Client: The target is a beta-fructofuranosidase from Chloroflexota.

Target sequence: MQHKHSNDHQRTAYHFQSPSNWMNDPNGLVQWKGNYHLFYQYNPSGPLSDKIHWGHAMSPDLLHWTHLPIALSPTEGGPDEDGCWSGCLVNNNGTPTLVYSGNAHGRQLPCIATGSDDLLTWQKHPGNPVVADWPAGLDIVEFRDHCVWQESELWYQVIGSGFKGVGGAALLYRSVDLLTWEYLQPLCVGNKDETGTMWECPDLFPLGINMS

Starting binder: GFNVLVDAYVDDDGYRNIDVAIPNGEGMAFRLRFRFDDDDDDADIEDRIRAAIEVALLLFPPLLAIRRRRR

Here is the predicted structure of the unmutated complex.
Amino acid sequence: MQHKHSNDHQRTAYHFQSPSNWMNDPNGLVQWKGNYHLFYQYNPSGPLSDKIHWGHAMSPDLLHWTHLPIALSPTEGGPDEDGCWSGCLVNNNGTPTLVYSGNAHGRQLPCIATGSDDLLTWQKHPGNPVVADWPAGLDIVEFRDHCVWQESELWYQVIGSGFKGVGGAALLYRSVDLLTWEYLQPLCVGNKDETGTMWECPDLFPLGINMS
Amino acid sequence: GFNVLVDAYVDDDGYRNIDVAIPNGEGMAFRLRFRFDDDDDDADIEDRIRAAIEVALLLFPPLLAIRRRRR
């Protein structure tokens, strides 16, 4: 297994097998208005010291891809000024919405951006970050990356984390509107010797698409 | 059954990682990354992979229910 630059494995070969080409790791795939849209972590300037953006591609058939303008770029002075890290896209009552980790000053906090109907332009929410700080009273070491879902009328997210000296964790939050989030509980906490000190993601990505 | 995809590696920051991906049967896979910040050469990588798979399977159903973007 080859050591790599830190963001993900989109540019490397994996060494396990399934019956198909299963070697992609994007931020999200969505079918929207008759086309597939793929968002991915993108460094337009190259080396690891550069800030991560969200790249964007579109396909009518999952085979032929058109590159689109960058969806998210870091904003100087904002909660993602050091990078727009991983997240997901959800459909909020017809409004396409990105929920992502805004990286600034060594900490990552959930941020949201709403998109135009064609998914080409994205407006960051002026109230970002939508979770103002790591949960109070928890002795955690990291707090980033999240998967968001809706069940009935409530939104939920799980944020990757780790309890200091204990192990990795998945922290559960709830919201009615994606803008105000209530910490509920750890969904799962691991043993650091068994499953590591920090858990990142989760995310859902397409199999059989070679974008790297 | 279904296949579980595993990748064990050291990232650019020197952390050992295990990525577990679980295909959902619809052309997508759920992924979770487990980061280790130690140099514990005594750890059995097979035991760590097994434990990581168990956690990923535990978390798999709740997270996939909300990612049905086309249904």

Consultant: The structures and binding effects here are all predictions rather than measurements, and they could be wrong.

Client: Is the binder's L58R swap predicted to strengthen or weaken binding?

Consultant: Predicted to weaken it, so the starting design stays the baseline. Leu58, on the binder's helix, rests against target Cys188. Arginine only grazes that residue, and the pose shifts. A long, charged side chain probably suits this small nonpolar contact poorly.

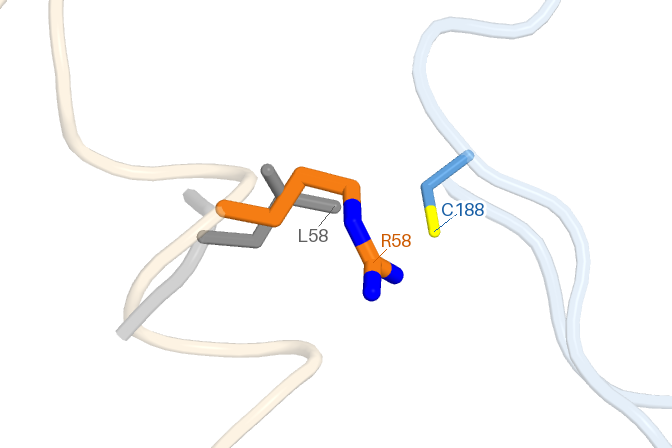
L58R beside target Cys188, with the old side chain gray, the new one orange and target residues blue. The close-ups each come from a single predicted structure, whose polar contacts are dashed; the text goes by what most predictions agree on, which may be fewer bonds.

Client: Does P62K impair binding?

Consultant: No, predicted binding improves greatly, making this the baseline. Binder Pro62 hardly reaches target Trp149, whereas lysine hydrogen-bonds to the backbone of target Leu187. The binder settles differently, gaining contacts with target Cys188, Trp199 and, through its Asn24, Leu207, while losing those made by its Ala21, Pro23 and Phe30. Both the new bond and removing a proline from the helix may contribute.

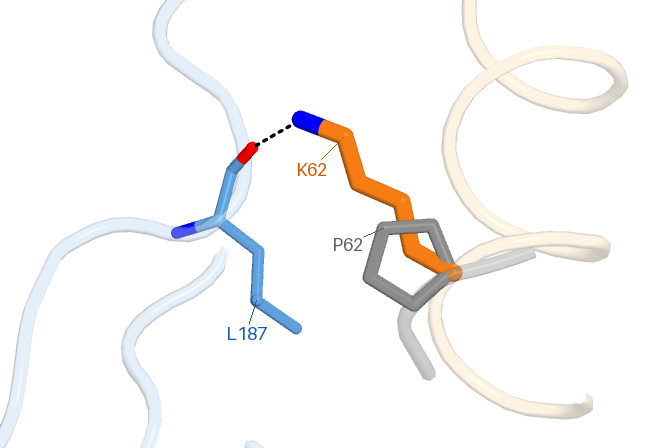
P62K and target Leu187, with the old binder overlaid on the new pose.

Client: Would N3D+R70H strengthen the binder's grip?

Consultant: Yes, the modelled grip strengthens, and both swaps join the baseline. Near the helix's end, binder Arg70 only brushes target Glu151 and Ser152. Histidine nestles against target Glu151, Leu154 and Tyr156, with hydrogen bonds to Ser152 and Tyr156. Binder loop position 3 has no lasting contact either way, so the compact, polar ring is the likelier cause, though the swaps are not separated.

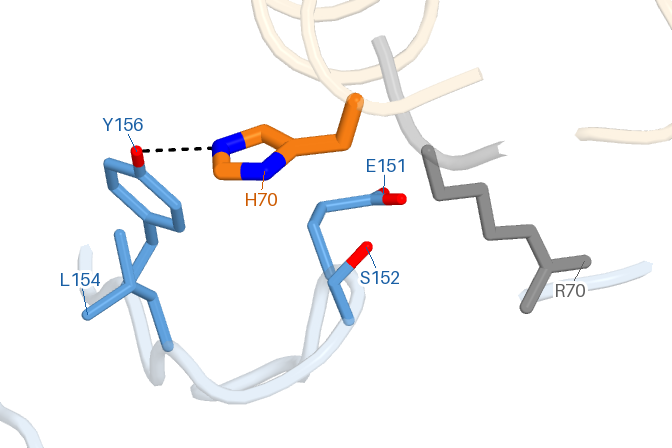
R70H among target Glu151, Ser152, Leu154 and Tyr156.

Client: Explain what V4I+A21L+L58I does to binding.

Consultant: It impairs predicted binding. On the binder's second strand, Leu21 reaches target Met23 and Phe205, which alanine does not. Binder position 4 stays out of contact, and position 58 still just skims target Cys188. However, binder Arg31 loses its salt bridge to target Asp203. That may outweigh the added packing, but no single swap can be blamed.

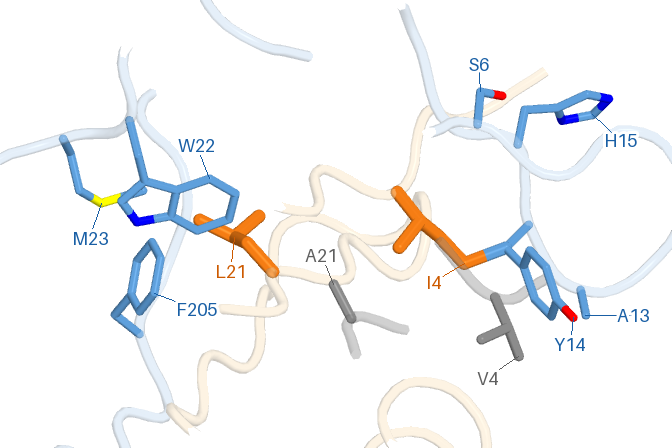
A21L and V4I, with target residues including His15, Trp22, Met23 and Phe205.

Client: Should L5D be considered a downgrade from the baseline?

Consultant: Yes, a large predicted downgrade. On the binder's first strand, neither Leu5 nor its replacement holds a lasting target contact. Yet the pose moves, and packing against target Glu200, Leu204 and Glu151 is lost while other contacts form. The effect seems indirect, and local contacts don't explain it.

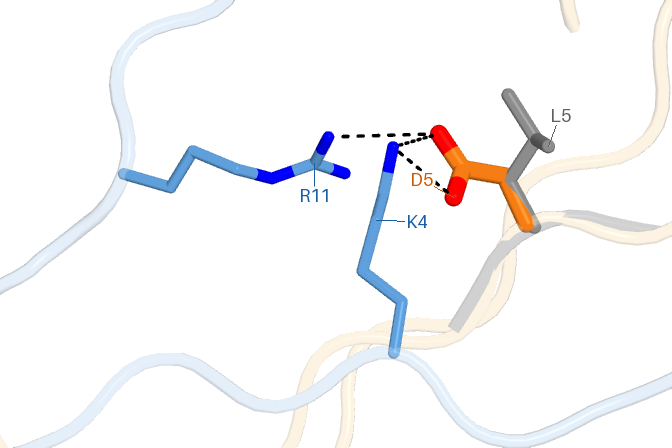
L5D with target Lys4 and Arg11, the old binder overlaid on the new pose.

Client: With D39P+A51S, is binding increased, decreased or unchanged?

Consultant: Essentially unchanged in the prediction, so the baseline stands. Binder loop position 39 makes no stable contact with either residue. On the helix, Ser51 lies against target Glu194 just as alanine does, suggesting that either small side chain fits.

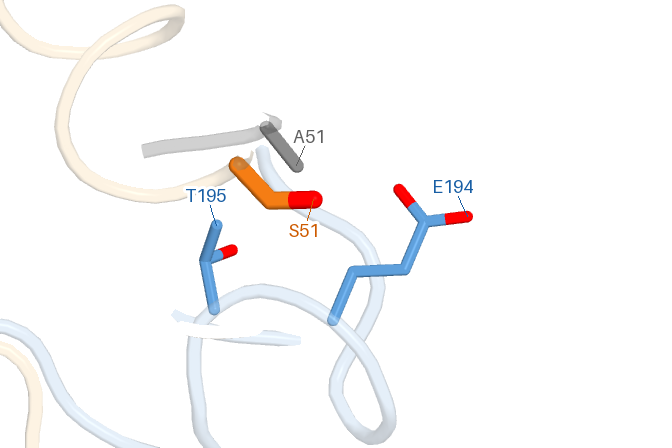
A51S next to target Glu194 and Thr195.

Client: Is L5D+V10I+A51S predicted to strengthen or weaken binding?

Consultant: Predicted to weaken it sharply. Binder positions 5 and 10, both on the first strand, remain out of contact, and Ser51 keeps touching target Glu194. Elsewhere, binder Leu63 parts from target Trp149. The drop resembles that of L5D alone, although this round doesn't isolate a cause.

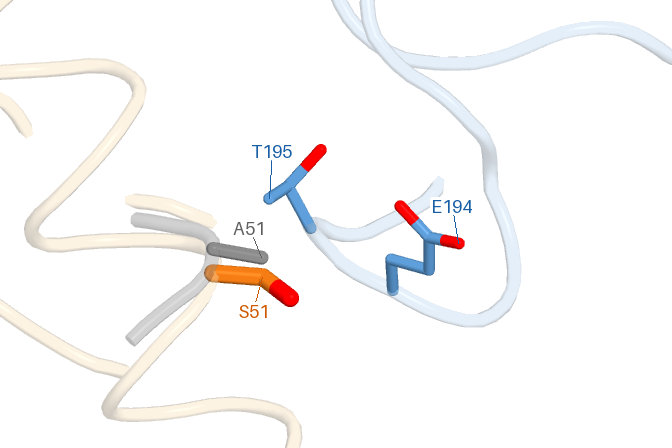
A51S with target Glu194 and Thr195.

Client: Does D19N+A52S+L63A impair binding?

Consultant: Yes, predicted binding is badly impaired. Binder Leu63 extends from the helix to target Trp149 and Leu204; alanine loses the first and scarcely reaches the second. Binder position 19 stays off the interface, and Ser52 merely grazes target Glu194 and Thr195. Underfilling a hydrophobic patch is the most plausible explanation, though the other swaps could contribute.

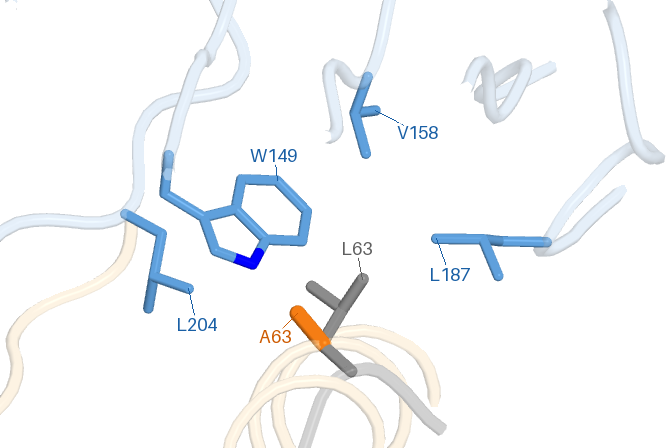
L63A amid target Trp149, Val158, Leu187 and Leu204.

Client: Would A8S+N24S strengthen the grip?

Consultant: No, predicted binding stays roughly where it is, and neither swap is kept. Binder position 8 has no steady contact before or after. Shortening binder Asn24 to serine loosens that loop's touch on target Leu207, which appears to matter little.

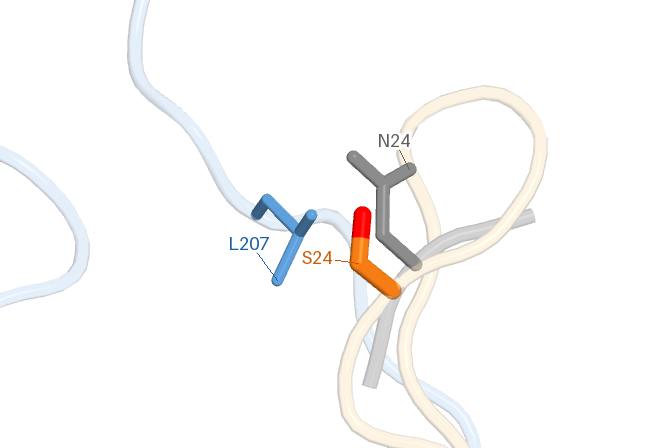
N24S near target Leu207.

Client: What does A8F+L32F do to binding?

Consultant: It greatly impairs modelled binding. Leu32, on the binder's third strand, fits against target Trp199 and Pro202, but phenylalanine keeps only Pro202. Binder Phe8 gains a backbone hydrogen bond to target Asn7, while the pose shifts and binder Arg35 loses its salt bridge to target Glu200. Either bulky ring could be displacing the binder.

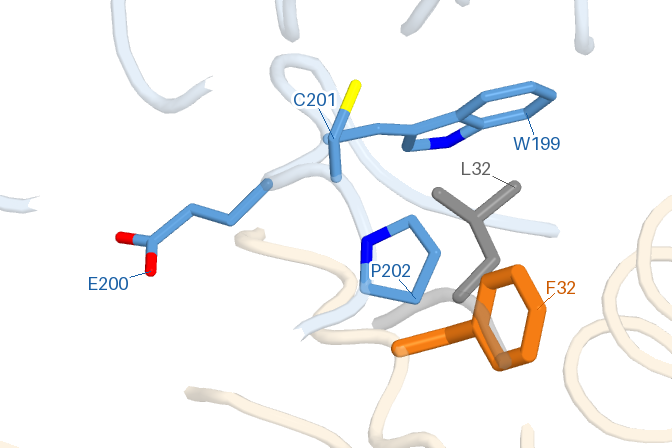
L32F beside target Trp199, Glu200, Cys201 and Pro202.

Client: Is L5D+A51S+P61E a downgrade?

Consultant: No, a predicted upgrade, and all three swaps enter the baseline. Binder Asp5 and Glu61 have no lasting target contact, and Ser51 still meets target Glu194. Elsewhere, binder Phe30 gains packing with target Asp203, and binder Leu58 with target Cys188. Replacing another helix proline may help the helix seat itself, but P61E is not tested alone. Given its earlier results, Asp5 evidently depends on its context.

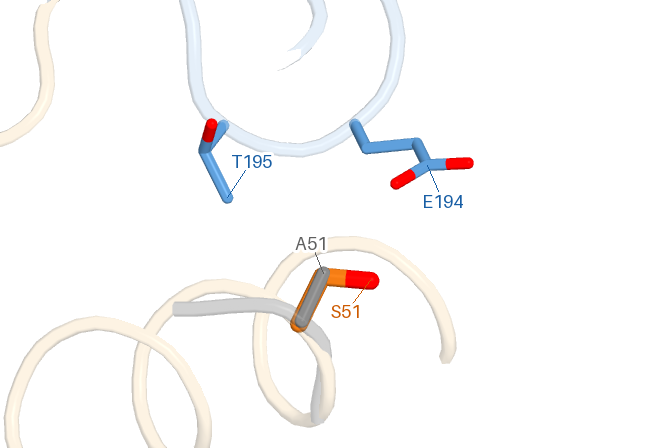
A51S alongside target Glu194 and Thr195.

Client: How would you classify binding with F36N: increased, decreased or unchanged?

Consultant: Greatly decreased, by prediction. Binder Phe36 ends the third strand and lies across target Glu194, Thr195 and Gly196. With asparagine, no reliable bound arrangement emerges, so I can't describe new contacts. The broad ring probably provides an anchor that a small amide cannot.

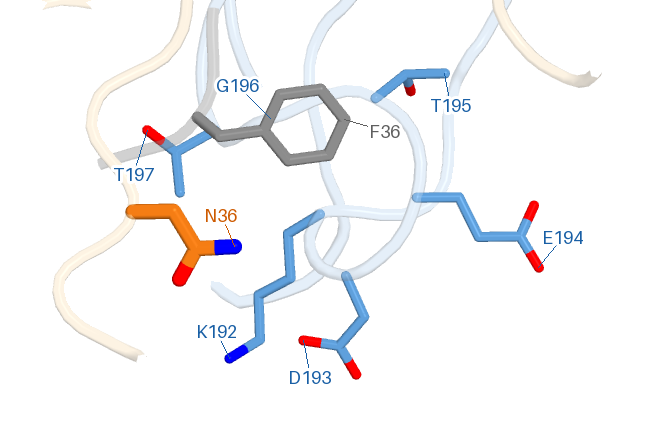
F36N by the target stretch from Lys192 to Thr197.

Client: Is F30Y+D37P+I66V expected to strengthen or weaken binding?

Consultant: Expected to weaken it considerably. Binder Phe30 sits against target Asp203 and Leu204, whereas tyrosine meets target Cys147 in a shifted pose. Binder Pro37 cannot make aspartate's hydrogen bond to target Thr197. On the helix, the shorter Val66 keeps target Tyr156 but loses Leu172. Binder Arg35 also gives up its salt bridge to target Glu142. These losses can't be ranked from this round alone.

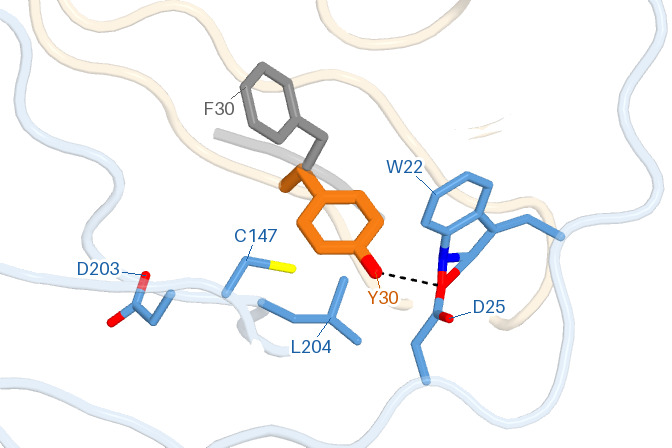
F30Y with target Cys147, Asp203 and Leu204, the old binder overlaid on the new pose.

Client: Does K62R impair binding?

Consultant: No, predicted binding is left intact, and lysine stays. Binder Arg62 preserves the hydrogen bond to target Leu187's backbone, although binder positions 58 and 62 both stop packing against target Cys188. Either long, basic donor seems to serve here.

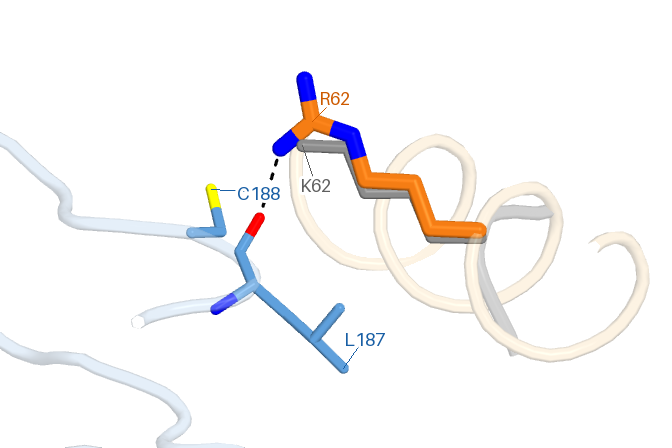
K62R beside target Leu187 and Cys188.

Client: Would F36Y+D37P+V55I strengthen the grip?

Consultant: No, the computed grip stays about the same, so the baseline holds. Binder Tyr36 keeps phenylalanine's contacts and adds a hydrogen bond to target Glu194's backbone. Binder Ile55 touches target Thr195 and Trp199, as valine does. The pose shifts, and hydrogen bonds from binder positions 37 and 48 to target Thr197 and Asp193 disappear. Gains and losses may cancel, and Pro37 is tolerable in this company at least.

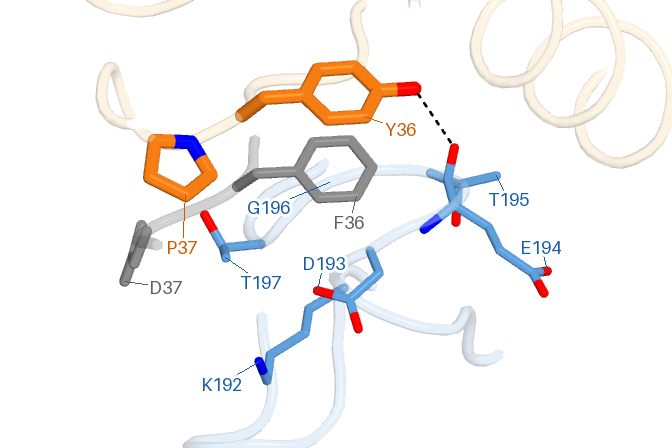
F36Y and D37P along target Lys192 to Thr197.

Client: Explain the effect of M28Y+F34M+V55L.

Consultant: It impairs predicted binding, although each position keeps its partners. On the binder's third strand, Tyr28 still meets target Leu204, Phe205 and Pro206, and Met34 still meets target Thr195 and Trp199. Binder Leu55 even adds target Cys188. Binder Arg31 and Arg35 lose packing against target Asn24 and Glu200, respectively, hinting at a poorer fit, but the contacts don't single out a cause.

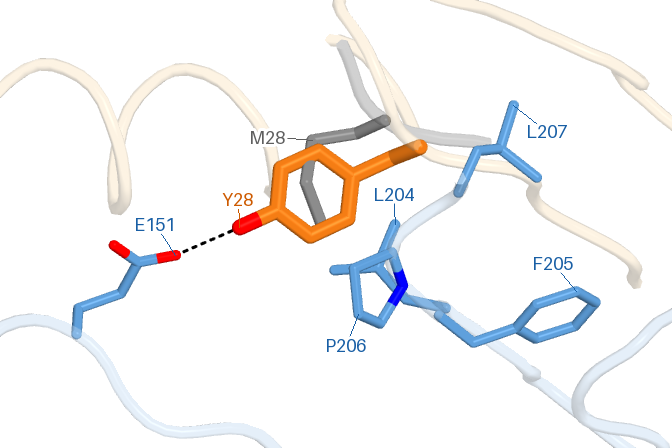
M28Y with target Glu151 and Leu204 through Leu207.

Client: Should L32K+R48E+L63Y count as a downgrade?

Consultant: Yes, a severe predicted downgrade, with no dependable pose. In the baseline, binder Leu32 and Leu63 occupy hydrophobic sites, and binder Arg48 hydrogen-bonds to target Asp193's backbone. Lysine could bury a charge beside target Trp199, glutamate could be repelled by target Asp193, and tyrosine could crowd target Trp149. Any of these might be responsible.

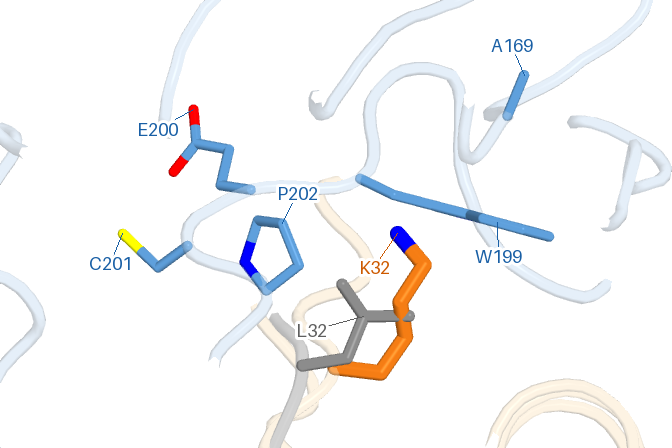
L32K near target Trp199 and Pro202, with the variant overlaid on the earlier design's pose.

Client: Which design comes out best overall?

Consultant: The one carrying N3D+L5D+A51S+P61E+P62K+R70H. It is predicted to bind far better than the start, with a confidently modelled interface.

Its sequence: GFDVDVDAYVDDDGYRNIDVAIPNGEGMAFRLRFRFDDDDDDADIEDRIRSAIEVALLLFEKLLAIRRRHR

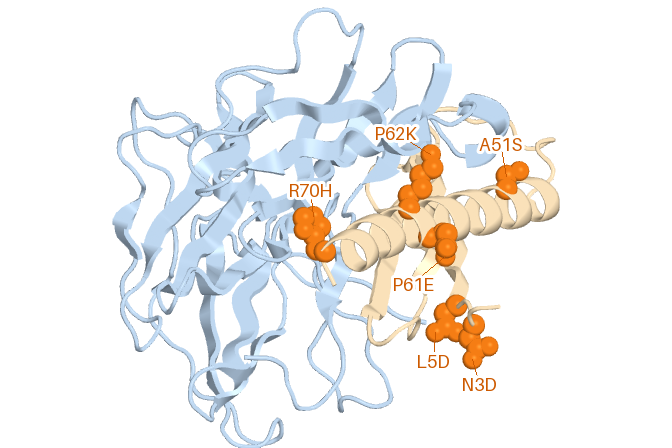
The final complex, with the target pale blue, the binder pale orange and side chains that differ from the start as orange spheres.

Client: So what does this target want from a binder?

Consultant: The predictions favor a strand pairing supported by a helix. The binder's backbone from Gly27 to Arg35 hydrogen-bonds along target Thr197 to Leu207. Binder Arg31, Arg33 and Arg35 supply positive charge for target Asp203, Glu200 and Glu142. Between and around them, binder Met28, Phe30, Leu32 and Phe34 provide nonpolar packing, and position 36 favors an aromatic ring.

On the binder's helix, the predictions favor aliphatic side chains at 55, 58, 59, 63 and 66, facing target Trp199, Cys188, Leu187, Trp149 and Leu172. Position 62 suits lysine or arginine, to reach target Leu187's backbone. Histidine at 70 appears well matched to target Ser152 and Tyr156, and alanine or serine serves at 51.

They disfavor a small polar residue at binder position 36, arginine at 58 and, more tentatively, prolines at 61 and 62. Designs that resize Leu32 or Leu63, or lose the salt bridges of Arg31 or Arg35, also fare worse, though always alongside other changes. Even a position with no lasting contact, such as Asp5, needs judging together with the rest of the binder.